Sixteen Small Experiments on a Minibinder for an Acetyltransferase

The target here is a GNAT family acetyltransferase from the bacterium Desmospora, one of a large group of enzymes that move an acetyl group from acetyl-CoA onto another molecule. The binder is a 67-residue minibinder. We change it a little at a time, always comparing with the best version so far, which we call the reference. All the structures and binding effects described here are computer predictions; none has been measured.

Target sequence: MPEPSLRFTVYTAAEKPELLAAINQLSRISFPRFLFEGDRDISQNWDPIMERYPECQFALFEGEEMVGGGVTVPLAWNGSIDDLPDSFERILDTGERETPNVLCATAGLVVDEHQGRGISRDVLLAMRNIALQQGLSSLIVPVRPNHKERYPLVAIEDYIQWRRDDGLLYDPWMRVHERLQAKILKIMPQAAVVRGTIQQWEEWTGMKFLSDGTYVVPGALTPVEIDLAQNEGIHIEPNVWMEHKVRD

Starting binder sequence: RTRSLFVFVRRGGKTRALFFFEETDLDALRRKLRRVYDRAPDDAEIDVLGFGFASREEFERFLRSVR

Computed backbone of the complex, before any changes:
């Protein structure tokens, strides 16, 4: 089976500890602010889990320029759909962990200026190689569909079935996984639960929330429920589990 | 002694470039960073993270010497 050529030099944070700061900063500008600040598990455990597994955090370089990177964690998974994590809680758990057998990706990152060069594929290949080098059997990914934010009112169950005229998945990020022969395993309906005060939601979105209701907000994959009396907005973020087998 | 920099060039909320420079020669490191400032758009924000400097004061002196 032919292996694709790597176009970029890959360094892990175990090789260059400075990468943790850069990967962290790139993560925070690549995803909506409310995910990093409003979900308890992400807000508390993202940084500690990265520091715990520096050989799983990586960046792609073209000469002296970082063009992308990724965040992954090793995880114990028995291989059944029923044993997949229900949320980022288990993925980012900083307590004692069972001996891992898979690699779980939590972010795939491409520098904005380098978008459109197919670097997302190179990021996934680097993740698969890290899994292989660590003797792990699969790369599993709670995929956050890249264009779902354009269709916040379409159920994720329907959206992930959308296909282009050529038969490939409509969602560009899911399609990169599909082109690498990854399989959809199941929907992760409550991957993150984002809570915030009305003021926080106004800061995160630049919007005003003057009535109770269901709001479409920038960057959210589904609507946000605003309750003025409780001074609370709640966004439940779905992802989609996909698997790349790296050992056959 | 090795010193390194991460240099973030941002414009309009987008990351334009992200460099990692690593040198044992401080003059070489200055030249690389100066080139980034020289080539960046006038309205770009440039953030620099320094590693391997003996102190915050040494790093701040280094940054002043570039501008």

The starting binder lays three strands and a helix against the target. Its second strand runs beside target backbone, with backbone hydrogen bonds at the target's E64, M66 and E113. Its first and third strands face a target helix that includes E18, L19, A22 and Q25. Greasy binder side chains, chiefly F6, F8, L18, F20 and F51, fill the middle. Around them sit charged pairs: the binder's R16 with the target's E113, E22 with K16, and K32 with E64.

Step 1 combines F6Y+F8G+L18F+F19Y. In the reference, F6 nestles among the target's E18, L19, A22 and F61, F8 covers A22 and Q25, L18 touches M66 and V111, and F19 lies on E65. Checked in silico, the set looks like a large binder downgrade, so the reference stays. Y6 keeps only E18 and L19, and G8 has no lasting contact. F18 reaches more of the target, including L19, A22 and F61, while Y19 stays on E65. The likeliest reason is lost greasy surface on the first strand, though four changes at once can't be separated.

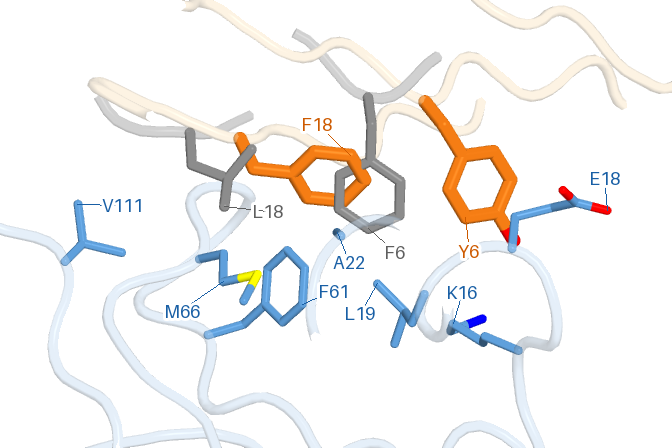
Close-up of F6Y and L18F near the target's E18, L19, A22, F61 and M66, with the old side chains in gray, the new ones in orange and the target's residues in blue. Throughout, dashed lines are the polar contacts of just the one model drawn; the description keeps to bonds found in a majority of the models.

Step 2 is D47P, on the third strand, where D47 only grazes the target's Q25. The D47P variant is predicted to keep its affinity, and the reference stays. P47 also just grazes Q25, and F8 loses its contact with A22. A side chain with so little to do at the interface probably has little to lose.

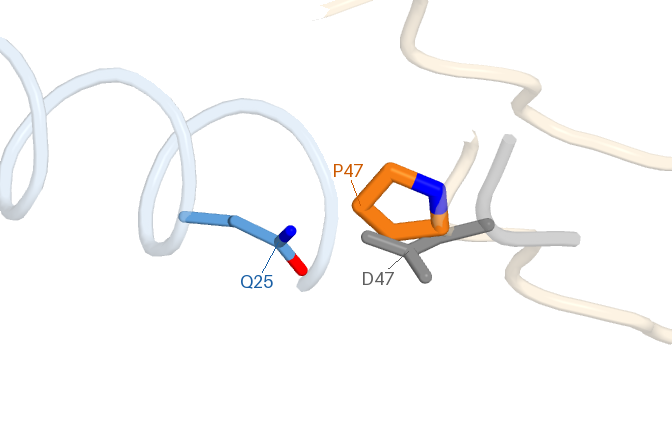
Close-up of D47P beside the target's Q25.

Step 3 is F8N. F8, on the first strand, covers the target's A22 and Q25. Against the target, F8N is predicted to make a much worse binder, and it is dropped. N8 hardly reaches Q25, and the neighboring F6 lets go of E18, L19 and F61. A small polar side chain probably can't replace the broad greasy ring here.

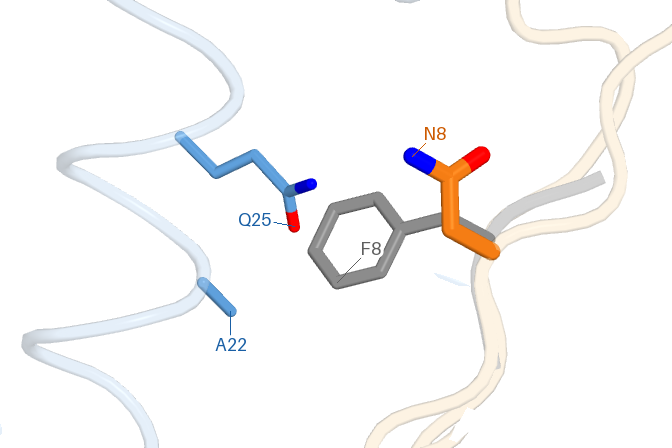
Close-up of F8N near the target's A22 and Q25.

Step 4 combines F6Y+K14L+L18Q+F51M. F6 and L18 hold the greasy contacts already described, K14 lies along the target's D112, and F51, on the third strand, rests on E18 and A21. In silico, this looks like a much weaker binder, and the reference stays. The model finds no placement it trusts, so there are no new contacts to read. Putting a polar glutamine among greasy neighbors may contribute, but the set can't be untangled.

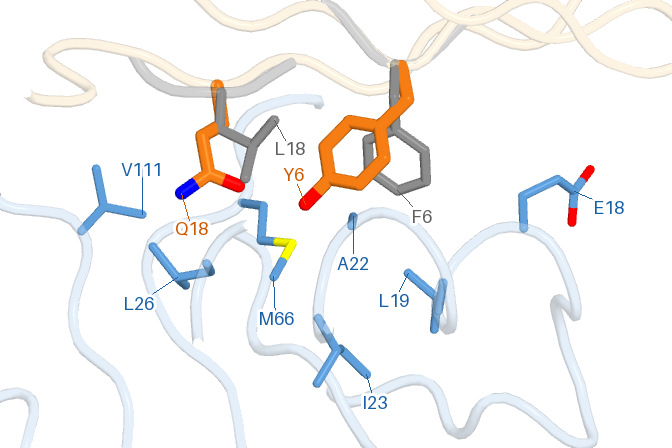
Close-up of F6Y and L18Q, with the variant laid onto the earlier design's pose, near the target's L19, A22, M66 and V111.

Step 5 is F6E, which tests position 6 alone. F6 still sits among the target's E18, L19, A22 and F61. The F6E variant loses a lot of predicted affinity, and the reference stays. The E6 side chain hydrogen-bonds to the target's backbone at L19 and A22, but it no longer touches F61. A negative charge is probably a poor fit in a greasy spot that also lies close to the target's own acidic E18.

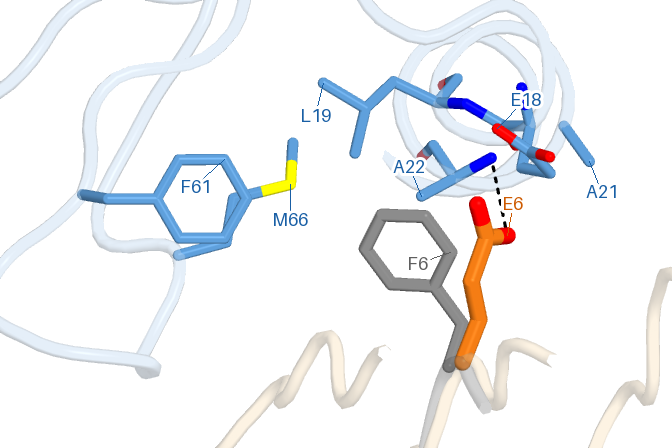
Close-up of F6E near the target's E18, L19, A22 and F61.

Step 6 is T15I, on the second strand. T15 touches the target's V111, and its backbone hydrogen-bonds to D112 and E113. Against the target, T15I is predicted to make a better binder, and it becomes the reference. I15 turns to the target's L26 and I29 instead, giving up the earlier contacts. Elsewhere, F6 gains M66 and R10 gains a hydrogen bond to Q25. Greasy isoleucine probably suits those greasy partners better than threonine does.

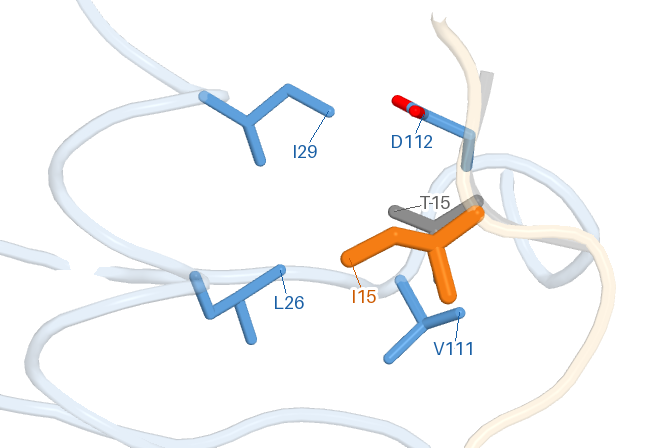
Close-up of T15I near the target's L26, I29, V111 and D112.

Step 7 is F51L. In the new reference, F51 rests on the target's E18. Checked in silico, F51L looks like a large downgrade, and it is not kept. L51 still touches E18, but S4 loses its hydrogen bond to E18, and F6 loses F61 and M66. The smaller side chain may support its surroundings less well than the aromatic ring.

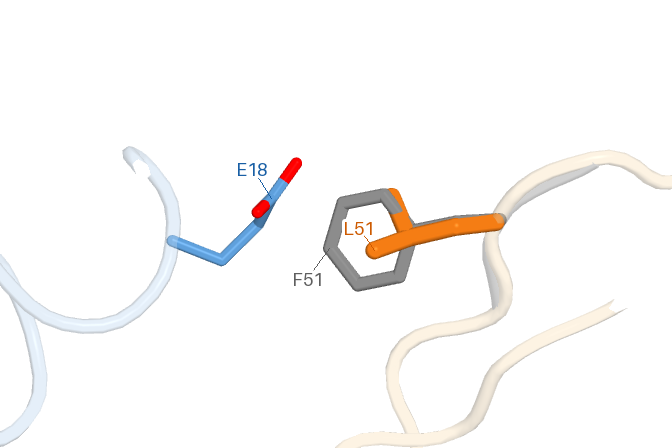
Close-up of F51L at the target's E18, with the old binder laid onto the new pose.

Step 8 is L18I, in the middle of the second strand. L18 touches the target's M66 and shares a backbone hydrogen bond with it. The L18I variant gains predicted affinity, and I18 joins I15 in the reference. The backbone bond and the M66 contact remain, and I18 also meets V111, while F6 loses M66. Isoleucine is as greasy as leucine and nearly the same size, so its different shape may simply fit better beside V111.

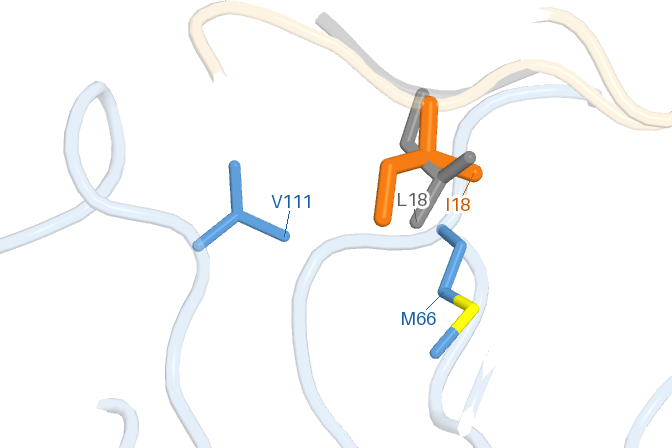
Close-up of L18I near the target's M66 and V111.

Step 9 combines R10W+F19L+L49V+F51R. R10 hydrogen-bonds to the target's Q25, F19 lies on E65, L49 only skims A21 and Q25, and F51 rests on E18. Against the target, this set is predicted to make a much worse binder, and the reference stays. W10 sits on Q25, L19 keeps E65, V49 has no lasting contact, and R51 forms a salt bridge with E18. I18 loses V111. The new salt bridge evidently doesn't make up for whatever the set costs, and the contacts don't show which change is to blame.

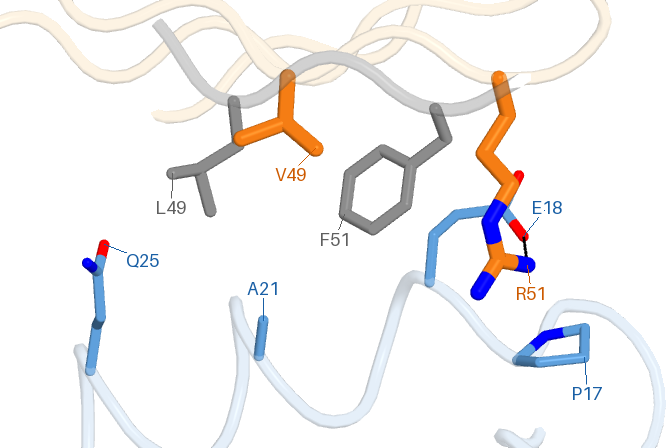
Close-up of L49V and F51R near the target's P17, E18, A21 and Q25.

Step 10 combines R10L+I15R+F20Y+F21T. R10 bonds to the target's Q25, I15 rests on L26 and I29, F20 covers K16, E18 and F61, and F21 lies on E64. In silico, the set looks like a much poorer binder, and it is dropped. L10 loses its partner, R15 keeps only I29, and T21 scarcely meets E64. Y20 gains a hydrogen bond to E18 but no longer covers K16. The overall loss of greasy contact is a plausible cause, shared among the four.

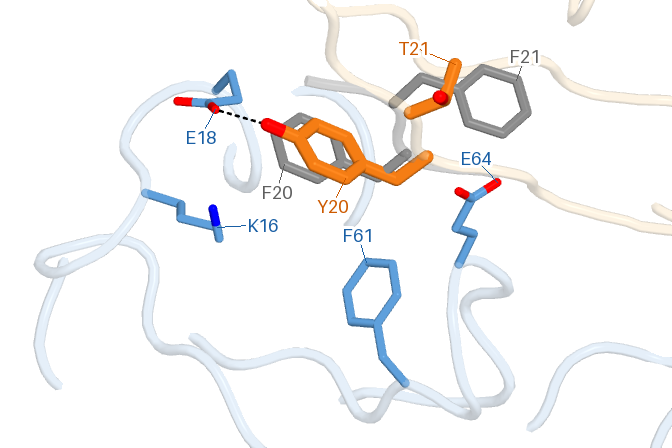
Close-up of F20Y and F21T near the target's K16, E18, F61 and E64.

Step 11 is K14R. K14, on the second strand, lies along the target's D112. The K14R variant is predicted to keep its affinity, and the reference stays. R14 forms a salt bridge with D112. Since both side chains are positive beside an acidic residue, they may do much the same job.

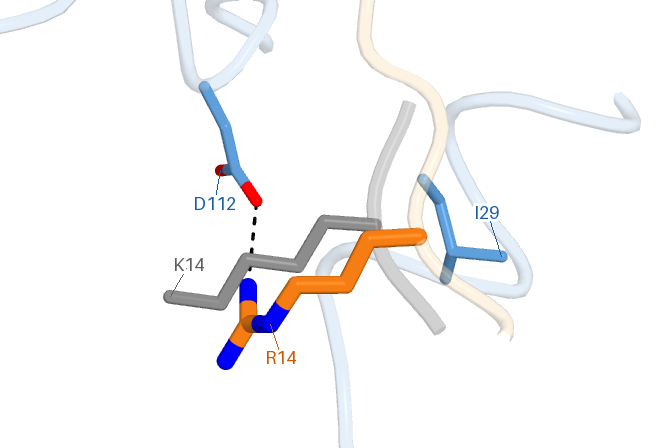
Close-up of K14R near the target's I29 and D112.

Step 12 combines F6K+G13L+R16Y+F20H. F6 and F20 sit in the greasy middle, G13 is in a loop that just reaches the target's I29, and R16 forms a salt bridge with E113. Against the target, the set is predicted to make a much worse binder, and the reference stays. Again the model settles on no trustworthy placement. Placing a charge at position 6 while removing one at position 16 may both hurt, but neither is tested alone here.

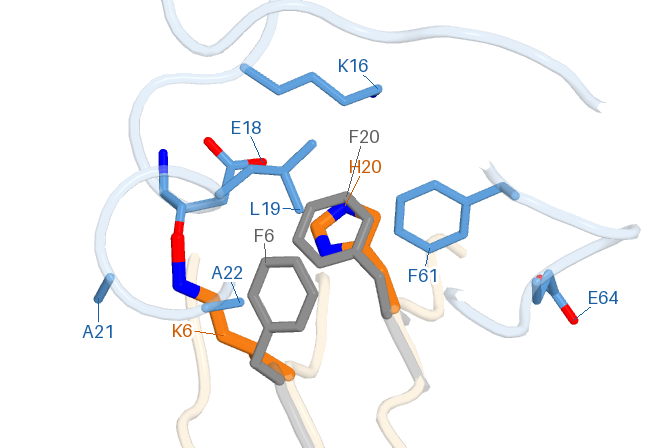
Close-up of F6K and F20H near the target's K16, E18, L19, A22 and F61.

Step 13 is F6W. F6 touches the target's E18, L19, A22 and F61. Checked in silico, F6W looks like a large downgrade, and it is not kept. W6 touches the same four residues, so its own contacts don't explain the drop. Around it, though, S4 loses its hydrogen bond to E18, I18 loses V111, and F20 loses E18. The bulkier ring may be pushing its neighbors out of place.

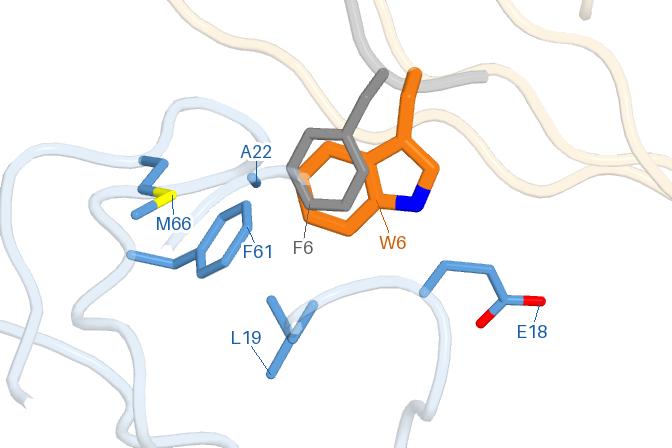
Close-up of F6W near the target's E18, L19, A22, F61 and M66.

Step 14 combines R16K+I18W+F20M+K32R. R16 pairs with the target's E113, I18 touches M66 and V111, F20 covers K16, E18 and F61, and K32 pairs with E64. This variant loses a lot of predicted affinity, and the reference stays. Both salt bridges survive, W18 spreads over A22, Q25, L26, I29, M66 and V111, and M20 adds Y11 and L19. Meanwhile F6 loses E18 and F61, and F8 loses Q25. Large W18 may crowd the first strand, but the set leaves that unproven.

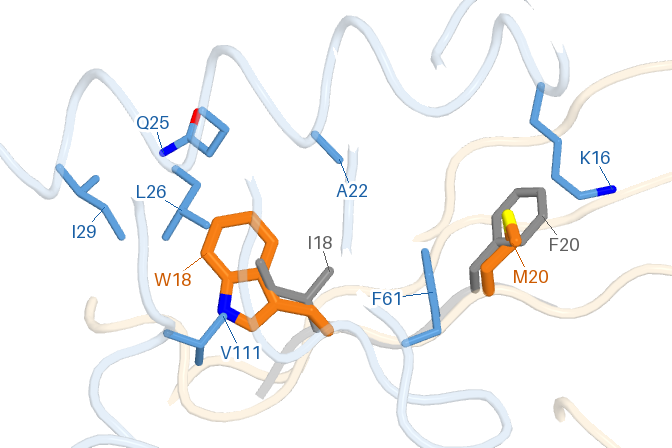
Close-up of I18W and F20M near the target's K16, A22, L26, F61 and V111.

Step 15 is K14Y, back at the target's D112. Against the target, K14Y is predicted to make an essentially unchanged binder, and the reference stays. Y14 touches D112 and E113 and hydrogen-bonds to E113. I15 regains V111 and its backbone bonds to D112 and E113, while R10 loses Q25. These gains and losses may roughly cancel.

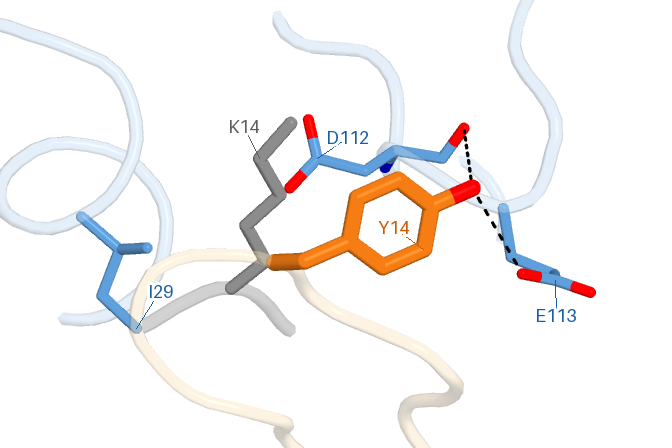
Close-up of K14Y near the target's I29, D112 and E113.

Step 16 combines F6L+A17R+D47E+F62L. F6 holds its four greasy-patch contacts, A17 merely skims the target's E65 and V111, and D47 and F62 have no lasting contact. In silico, the set looks like a binder upgrade, and all four changes enter the reference. L6 shifts to A21 and A22, R17 forms a salt bridge with E65 and touches E113, E47 just reaches Q25, and L62 still touches nothing. The new charge pair at R17 is a likely contributor, but the four are not tested apart.

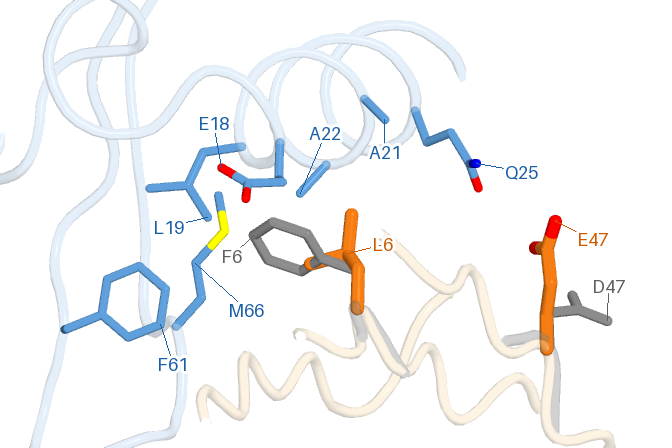
Close-up of F6L and D47E near the target's E18, L19, A21, A22 and Q25.

That last reference is the best design overall, predicted to bind far better than the start. It carries F6L, T15I, A17R, L18I, D47E and F62L.

Final binder sequence: RTRSLLVFVRRGGKIRRIFFFEETDLDALRRKLRRVYDRAPDDAEIEVLGFGFASREEFERLLRSVR

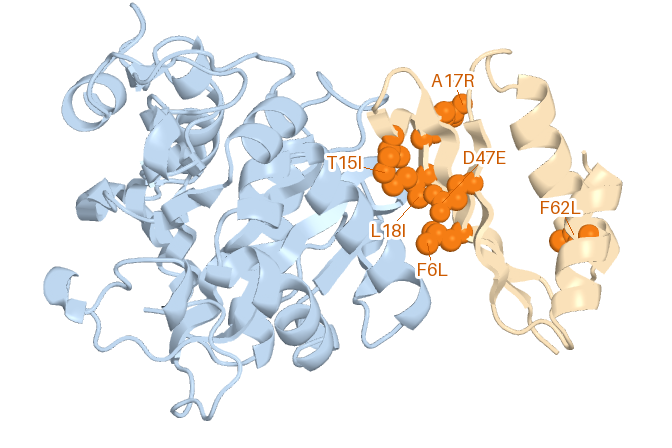
The whole final complex, with the target in pale blue, the binder in pale orange and the side chains that differ from the start shown as orange spheres.

What does this target want from a binder? The predictions favor a greasy center with positive charge around it. On the second strand, isoleucine does better than threonine at position 15 and better than leucine at position 18, against the target's L26, I29, M66 and V111. On the first strand, position 8 favors phenylalanine over asparagine. Position 6 wants a greasy side chain of moderate size: glutamate and tryptophan each do badly alone, while leucine appears in the best design, though only tested as part of a set. On the third strand, position 51 favors phenylalanine over leucine. F20 is best left alone for now, since every set that replaces it does worse, but no such change is tested singly.

Around the edge, the target offers acidic E64, E65, D112 and E113. The final binder meets them with K32, R17, R16 and K14, and R17 arrives with the winning set. Position 14 is forgiving, with lysine, arginine and tyrosine predicted to be about equal, and position 47 tolerates proline. The main things to avoid are polar or charged side chains in the greasy center, and an oversized ring at position 6. New contacts alone are a poor guide: several variants gain them and are still predicted to bind much worse.